# Design review: a nanobody against a gamma-glutamylcyclotransferase family protein

An aspartate in a surface loop marks this site, meeting both a threonine and an arginine of the starting nanobody. Around it lie tyrosines and short helices bearing leucines and charged side chains. The target is a gamma-glutamylcyclotransferase family protein from Cyanophyceae. However plausible they look, all structures and binding effects here are computed, not measured.

Target sequence: MQPTTVVFVYGSLLRGGQYHSLLQGAEFLGTDSLNHIDLYSLGPYPMAVRGRNRLYGECYRIPLSLLPRLDELEDHPRVYERQWVQLDSGTFAWVYLGRPEQVQGCSLIPSGRWLVRDQSGA

Starting nanobody: QVQLQESGGGLVQAGGSLRLSCTTSGFTSDIIFVSWFRQAPGEEREFVGRINVLLGTTRYADSVKGRFTISRDNAKNTFYLQMNSLKTEDTAVYYCAALNTLGTTTYWGQGTQVTVSS

The two are predicted to dock like this:
Amino acid sequence: MQPTTVVFVYGSLLRGGQYHSLLQGAEFLGTDSLNHIDLYSLGPYPMAVRGRNRLYGECYRIPLSLLPRLDELEDHPRVYERQWVQLDSGTFAWVYLGRPEQVQGCSLIPSGRWLVRDQSGA
Amino acid sequence: QVQLQESGGGLVQAGGSLRLSCTTSGFTSDIIFVSWFRQAPGEEREFVGRINVLLGTTRYADSVKGRFTISRDNAKNTFYLQMNSLKTEDTAVYYCAALNTLGTTTYWGQGTQVTVSS
């Protein structure tokens, strides 16, 4: 049995998102949310930062060996920092967050929900 | 089928500039990087730089940092290597490559020759 961890995703890794296939074989644990997070559009992808709104997304149990691949996709730690958080459900998960200076001038998504079809290359 | 094709190589004088193109097709979601490599005669293939295809961020080898720039066109199927302040030691066959997320599979182009004369 390989070790596992939990990831909370809210962007390109969502079902229907461009990179969701990287979670192929992962156990879907359900939808969830994280309070005090603002979601911004950077165009083709989103960035969540600490703020006053609520971020919505999906939880997956993944092999721990997949975490470095997600780090490369998210260019961690240079672009996104991976943080261990307690979600609104009480579940603990990794989430990729940016910093407030990285979203200056970007459009806030007040709903906290990234619409994957708006940014698909299909 | 992942395919890459380089173009734009040629002869250039030292101090000059050249832009290489890498036209791509058939990318799957497990491709995270497009990278440039180069190989001089009798040498091992050397990393030049890469671009993260989602985020657009770049990284470069120390030997080319500040002189070379990787970018992508708006149609997202062509990647460029802009080479400025060229030196004779930049002479090599230049390859573009697509790397998968696990680092186990690399798809290579055919290569394009760059020759920098003094």
């Amino acid at each position: 049995m390989q070790p596992t961890t939990v990831v909370f995703v809210y962007g390109s890794l969502l079902r229907g998102g461009q990179y969701h296939s990287l979670l192929q074989g992962a156990e879907f644990l359900g939808t969830d949310s994280l309070n005090h997070i603002d979601l911004y559009s950077l165009g083709p992808y989103p960035m969540a930062v600490r703020g006053r709104n609520r971020l919505y997304g999906e939880c997956y149990r993944i092999p721990l060996s997949l975490l470095p691949r997600l780090d490369e996709l998210e260019d961690h730690p240079r672009v996104y920092e991976r943080q261990w958080v307690q979600l609104d459900s009480g579940t603990f998960a990794w989430v990729y967050l940016g910093r407030p200076e990285q979203v200056q001038g970007c459009s806030l998504i007040p709903s906290g929900r990234w619409l994957v079809r708006d940014q698909s290359g299909a | 089928q992942v395919q890459l094709q380089e173009s734009g190589g040629g002869l250039v004088q030292a101090g000059g500039s050249l832009r290489l193109s890498c036209t791509t097709s058939g990318f799957t979601s497990d491709i995270i990087f497009v990278s440039w490599f180069r190989q001089a005669p009798g040498e091992e293939r050397e990393f030049v730089g890469r671009i993260n295809v989602l985020l657009g961020t770049t990284r470069y080898a120390d030997s080319v940092k500040g002189r070379f720039t990787i970018s992508r066109d708006n149609a997202k199927n062509t990647f460029y290597l802009q080479m400025n302040s060229l030196k004779t030691e930049d002479t090599a066959v230049y390859y573009c490559a697509a790397l998968n997320t696990l680092g186990t599979t690399t798809y290579w182009g055919q290569g394009t020759q760059v020759t920098v004369s003094s």

Numbering runs sequentially along each chain rather than by an antibody scheme. Each variant is made from, and compared with, the baseline: the best design so far.

## CDR3 beside target Arg69

Leu102→Phe leaves predicted affinity about the same. The leucine only grazes target Arg69, whereas phenylalanine rests against target Leu66 and makes a backbone hydrogen bond to Arg69. The added contacts bring no clear benefit, and the baseline keeps leucine.

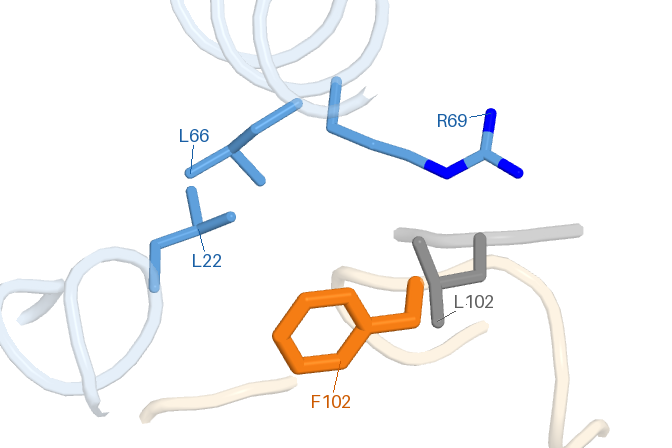
Leu102→Phe near target Leu22, Leu66 and Arg69, with the old side chain gray, the new one orange and target residues blue. In every panel, a dashed line is a polar contact in that particular model; the description keeps to bonds found in a majority of the models.

## CDR2 and the Asp75 loop

Thr57→Gln scores far below the baseline. Threonine hydrogen-bonds to target Asp75, and the glutamine variant cannot be placed reliably. The longer side chain may overshoot a partner that a short hydroxyl reaches comfortably.

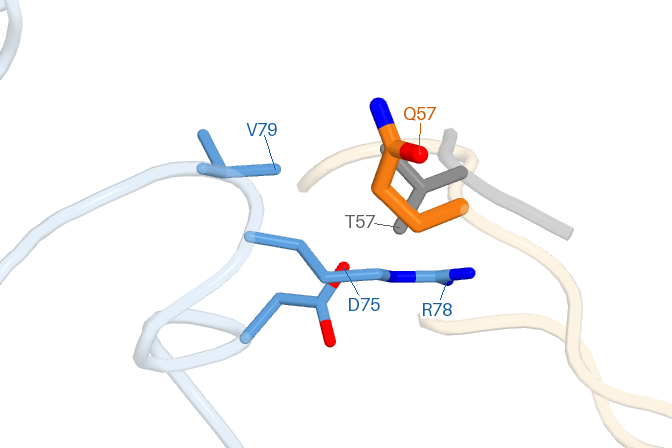
Thr57→Gln with target Asp75, Arg78 and Val79.

Leu55→Pro brings a large predicted loss. Leucine nestles among target Tyr45, Glu74, Asp75, Val79 and Tyr80. The variant's binding geometry is uncertain, but proline probably cannot fill that space, and it also constrains the CDR2 backbone.

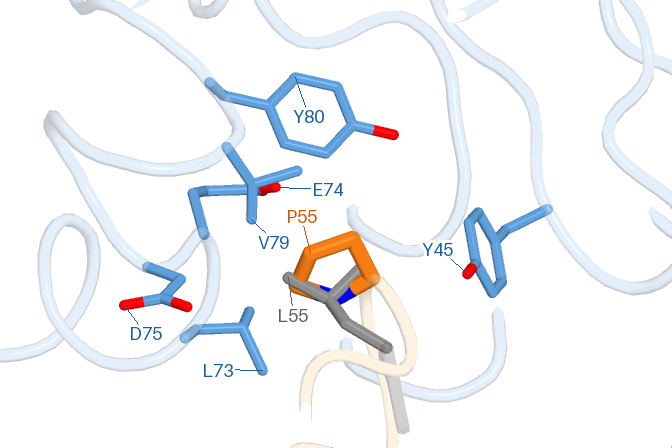
Leu55→Pro among target Tyr45, Glu74, Asp75, Val79 and Tyr80.

Asn52→Pro is strongly disfavored by the calculation. Asparagine hydrogen-bonds to the backbone of target Glu72 and Leu73, near the end of a helix. No dependable structure emerges for the variant, though proline's inability to donate a hydrogen bond is a likely cause of the loss.

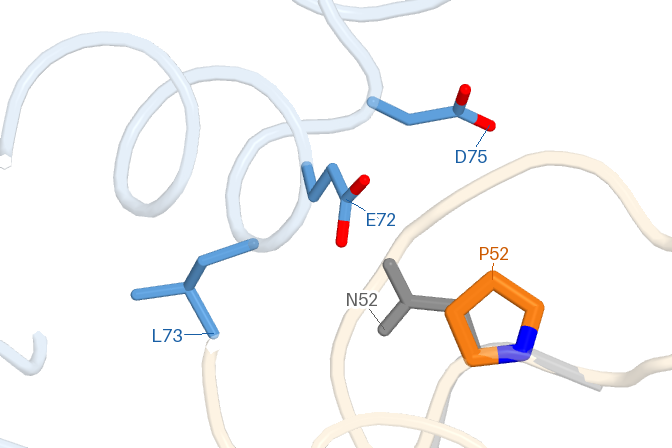
Asn52→Pro, overlaid on the baseline pose, with target Glu72, Leu73 and Asp75.

With Leu55→Ile, predicted affinity decreases sharply. Leucine's seat against target Tyr45 and Tyr80 gives way to an unresolved arrangement. Since both residues are hydrophobic and equal in size, shape seems to matter: isoleucine branches closer to the backbone. None of these CDR2 swaps is kept.

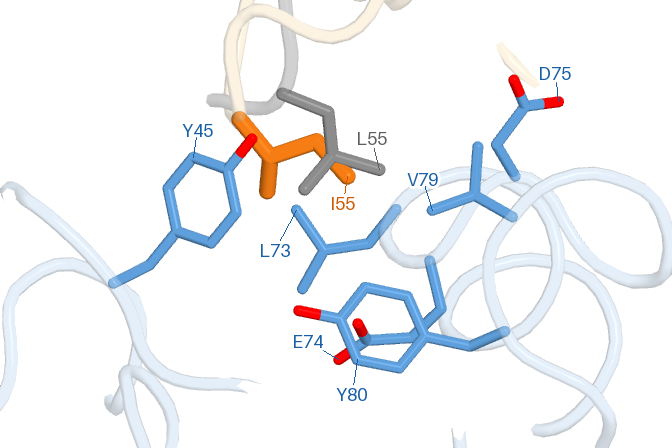
Leu55→Ile among target Tyr45, Glu74, Asp75, Val79 and Tyr80.

## CDR1 and CDR2 along the Glu72 helix

Ile32→Ala, in CDR1, scores above the baseline and is carried forward. Isoleucine leans on target Leu73, while alanine meets target Tyr19. Elsewhere, binder Leu102 gains contact with target Leu22, binder Asn52 loses its bond to Glu72, and binder Leu55 leaves Val79. The smaller side chain may let the whole nanobody settle differently.

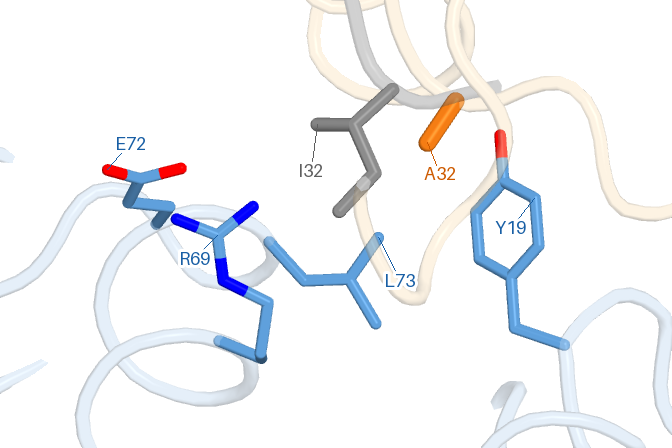
Ile32→Ala with target Tyr19, Arg69, Glu72 and Leu73.

Asn52→Val is predicted to destabilize the complex severely. In this baseline, asparagine still bonds to the backbone of target Leu73, while the valine variant has no trustworthy placement. Valine and proline both lack a side-chain donor, which suggests that this bond matters.

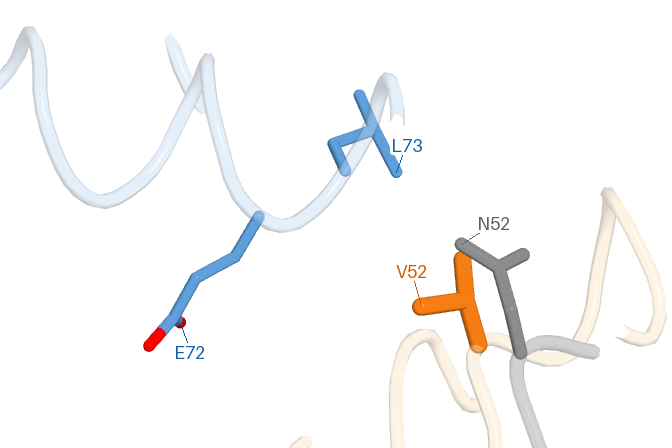
Asn52→Val beside target Glu72 and Leu73.

Arg50→Tyr, in CDR2, gives a large predicted loss. Arginine forms a salt bridge with target Glu72. Where tyrosine would sit is unclear, but a neutral ring cannot replace that charge pairing.

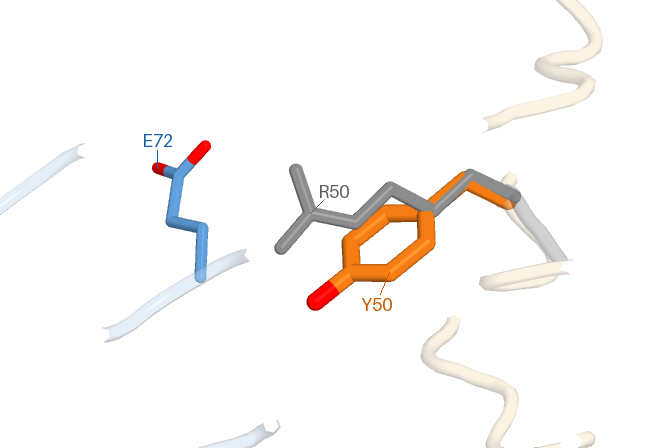
Arg50→Tyr, overlaid on the baseline pose, with target Glu72.

Phe33→Trp, in CDR1, scores far below the baseline. Both rings lie against target Glu72, so the contacts do not explain the drop. The larger indole may simply fit less well.

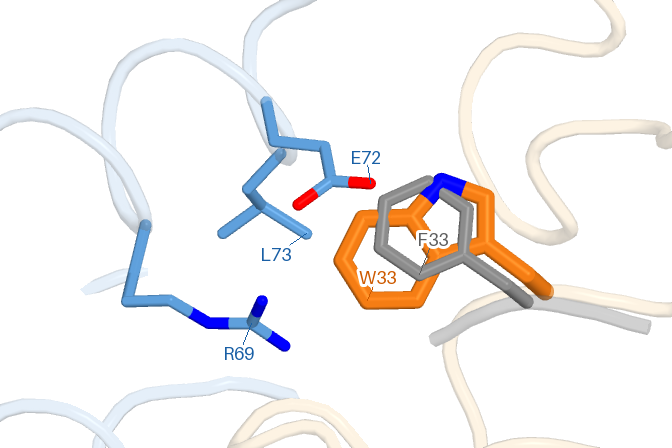
Phe33→Trp with target Arg69, Glu72 and Leu73.

## CDR2 from target Arg78 to Tyr45

For Arg59→Ala, predicted affinity decreases steeply. Arginine makes a salt bridge with target Asp75 while sitting near the like charge of target Arg78. The alanine variant's pose is uncertain, but the result suggests that the attraction outweighs the repulsion.

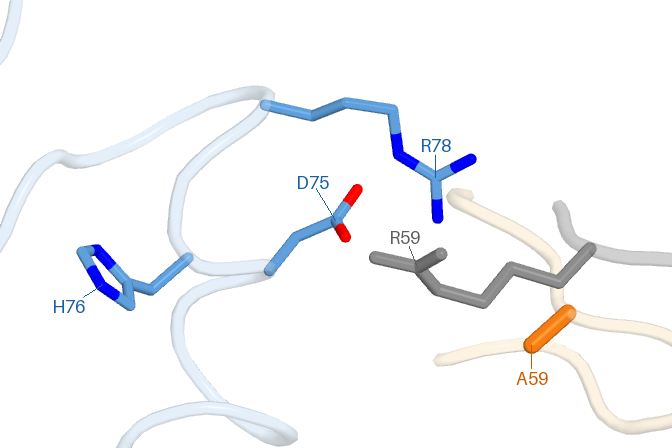
Arg59→Ala with target Asp75, His76 and Arg78.

Thr58→His is heavily disfavored by the calculation. Threonine makes a backbone hydrogen bond to target Arg78, and the variant yields no reliable model. Histidine could in principle keep such a bond, so the cause is unclear, though its bulk may disturb the local backbone.

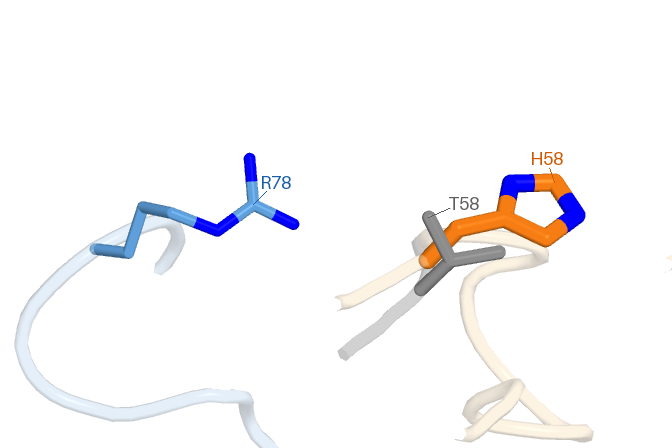
Thr58→His beside target Arg78.

Leu54→Trp is predicted to destabilize the complex greatly. Leucine touches target Tyr19 and Tyr45, whereas tryptophan leaves Tyr45 and spreads over Ser12, Leu13, Tyr19, Leu73 and Glu74. Binder Leu55 regains target Val79, but binder Ile31 loses its backbone hydrogen bond to Tyr19. The broader contact apparently comes at the cost of better-fitting interactions. The baseline still carries only Ile32→Ala.

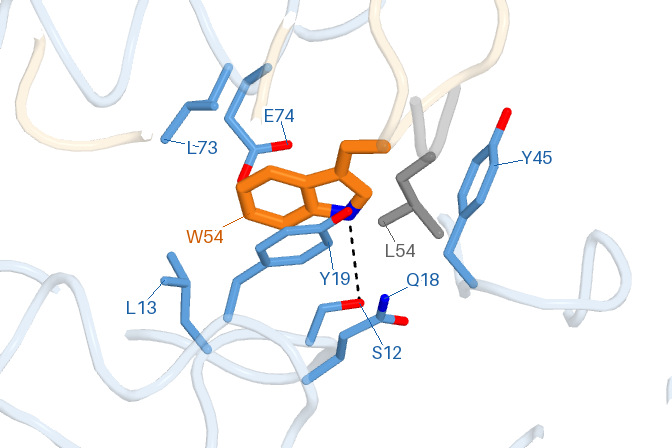
Leu54→Trp among target Ser12, Leu13, Tyr19, Tyr45, Leu73 and Glu74.

## The hydrophobic patch around target Tyr19

Thr101→Val, in CDR3, brings a predicted gain and joins the baseline. Threonine contacts target Tyr19, and valine extends this to Leu22 and Leu73, while binder Leu54 picks up target Pro44. Replacing a hydroxyl with a methyl preserves the shape and probably suits these nonpolar neighbors better.

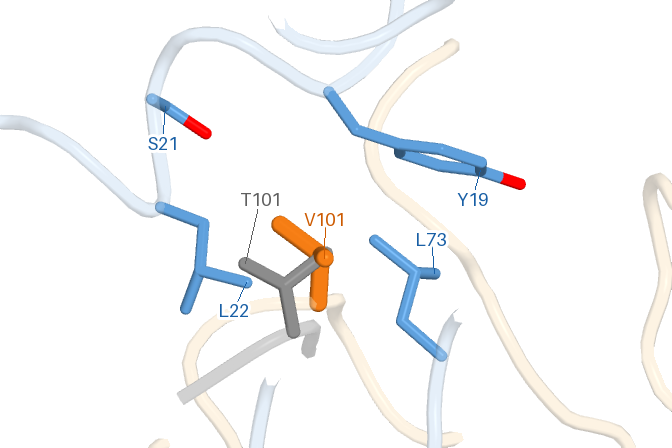
Thr101→Val with target Tyr19, Ser21, Leu22 and Leu73.

Ala32→Phe scores far below the new baseline. The ring keeps alanine's contact with target Tyr19 and adds Glu72 and Leu73. However, binder Phe33 loses Glu72, and binder Val101 loses Leu73 while gaining a backbone hydrogen bond to target Arg69. Alanine outranks both isoleucine and phenylalanine, which suggests that bulk here displaces neighboring side chains.

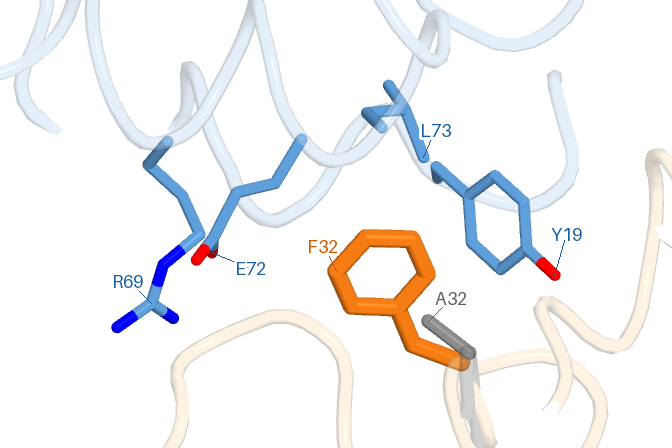
Ala32→Phe with target Tyr19, Arg69, Glu72 and Leu73.

## The charges of target Glu72 and Arg69

With Arg50→Glu, the predicted loss is large. Arginine only brushes target Glu72 in this baseline's model, but glutamate puts a negative charge beside it. Binder Arg59 also loses its salt bridge to target Asp75 and its proximity to Arg78. Together with the tyrosine variant, this points to a need for positive charge at binder position 50.

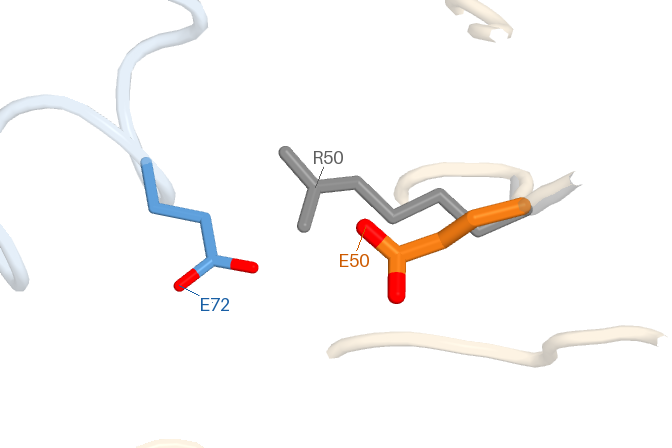
Arg50→Glu beside target Glu72.

Leu99→Glu, in CDR3, increases predicted affinity and is carried forward. Leucine has no consistent partner on the target, whereas glutamate forms a salt bridge with target Arg69. Binder Asn100 and Val101 also gain backbone hydrogen bonds to Arg69, so the charge pair may hold that arginine against CDR3.

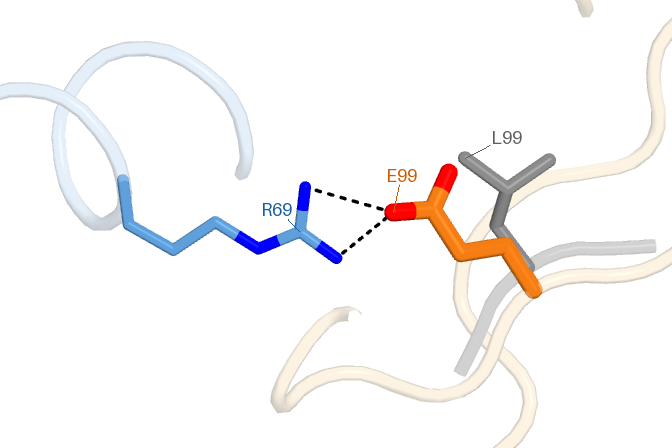
Leu99→Glu beside target Arg69.

## Packing beside target Glu74 and Glu72

Leu55→Lys scores below the baseline. Leucine contacts target Tyr45, Glu74, Val79 and Tyr80. Lysine keeps both tyrosines, adding a backbone hydrogen bond to Tyr45 and a salt bridge with Glu74. Binder Phe33 and Thr57 gain contact with target Leu73 and Val79 respectively, but binder Arg59 parts from Asp75 and Arg78. One salt bridge thus replaces another. The flexible chain may mimic leucine better than proline or isoleucine can, but leucine stays.

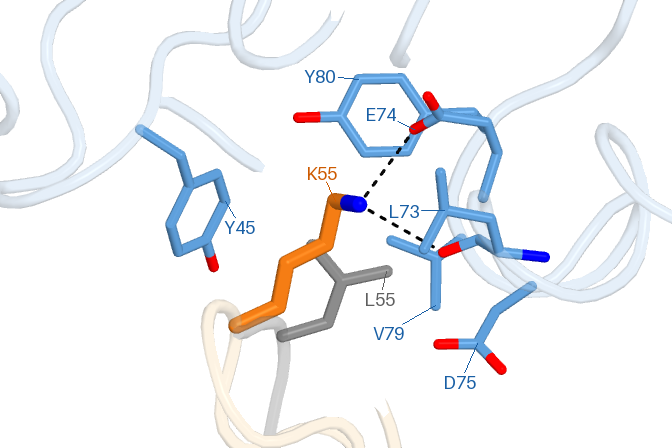
Leu55→Lys among target Tyr45, Glu74, Asp75, Val79 and Tyr80.

Phe33→Asn is disfavored by the calculation. Phenylalanine lies across target Arg69 and Glu72, while asparagine scarcely reaches Glu72. Also lost are the packing of binder Arg50 on Glu72, that of binder Leu54 on Pro44, and the backbone bond of binder Asn100 to Arg69. With tryptophan also disfavored, phenylalanine seems to offer the size that suits this spot.

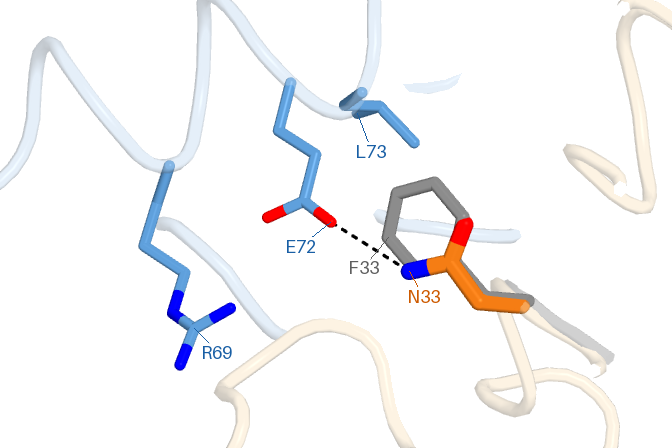
Phe33→Asn with target Arg69, Glu72 and Leu73.

## The whole interface

The best design overall is Ile32→Ala/Leu99→Glu/Thr101→Val. It scores far above the start, and its interface is predicted with confidence.

Final nanobody: QVQLQESGGGLVQAGGSLRLSCTTSGFTSDIAFVSWFRQAPGEEREFVGRINVLLGTTRYADSVKGRFTISRDNAKNTFYLQMNSLKTEDTAVYYCAAENVLGTTTYWGQGTQVTVSS

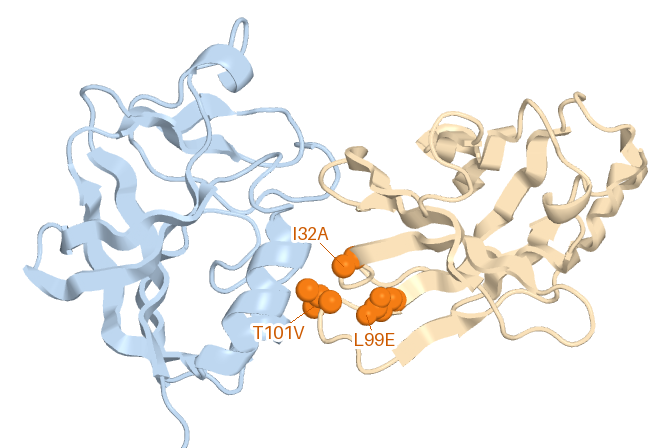
The final complex, with the target pale blue, the binder pale orange and the side chains changed from the start as orange spheres.

The predictions favor a binder that matches the target's charges: Glu99 opposite target Arg69, Arg50 opposite Glu72, and Arg59 opposite Asp75. In CDR2 they also favor short polar residues, with Asn52 bonding to the backbone of target Leu73, Thr57 to Asp75, and Thr58 making a backbone bond to Arg78.

For nonpolar contacts, the predictions favor fit over size. Binder Leu54 and Leu55 sit against the target's tyrosines, Phe33 covers target Arg69 and Glu72, and Val101 meets target Tyr19, Leu22 and Leu73, with a small Ala32 nearby. The binder changes to avoid are larger side chains at 32, 33 or 54, a small polar one at 33, proline at 52 or 55, isoleucine or lysine at 55, and the loss of CDR2's hydrogen-bonding residues or interface arginines.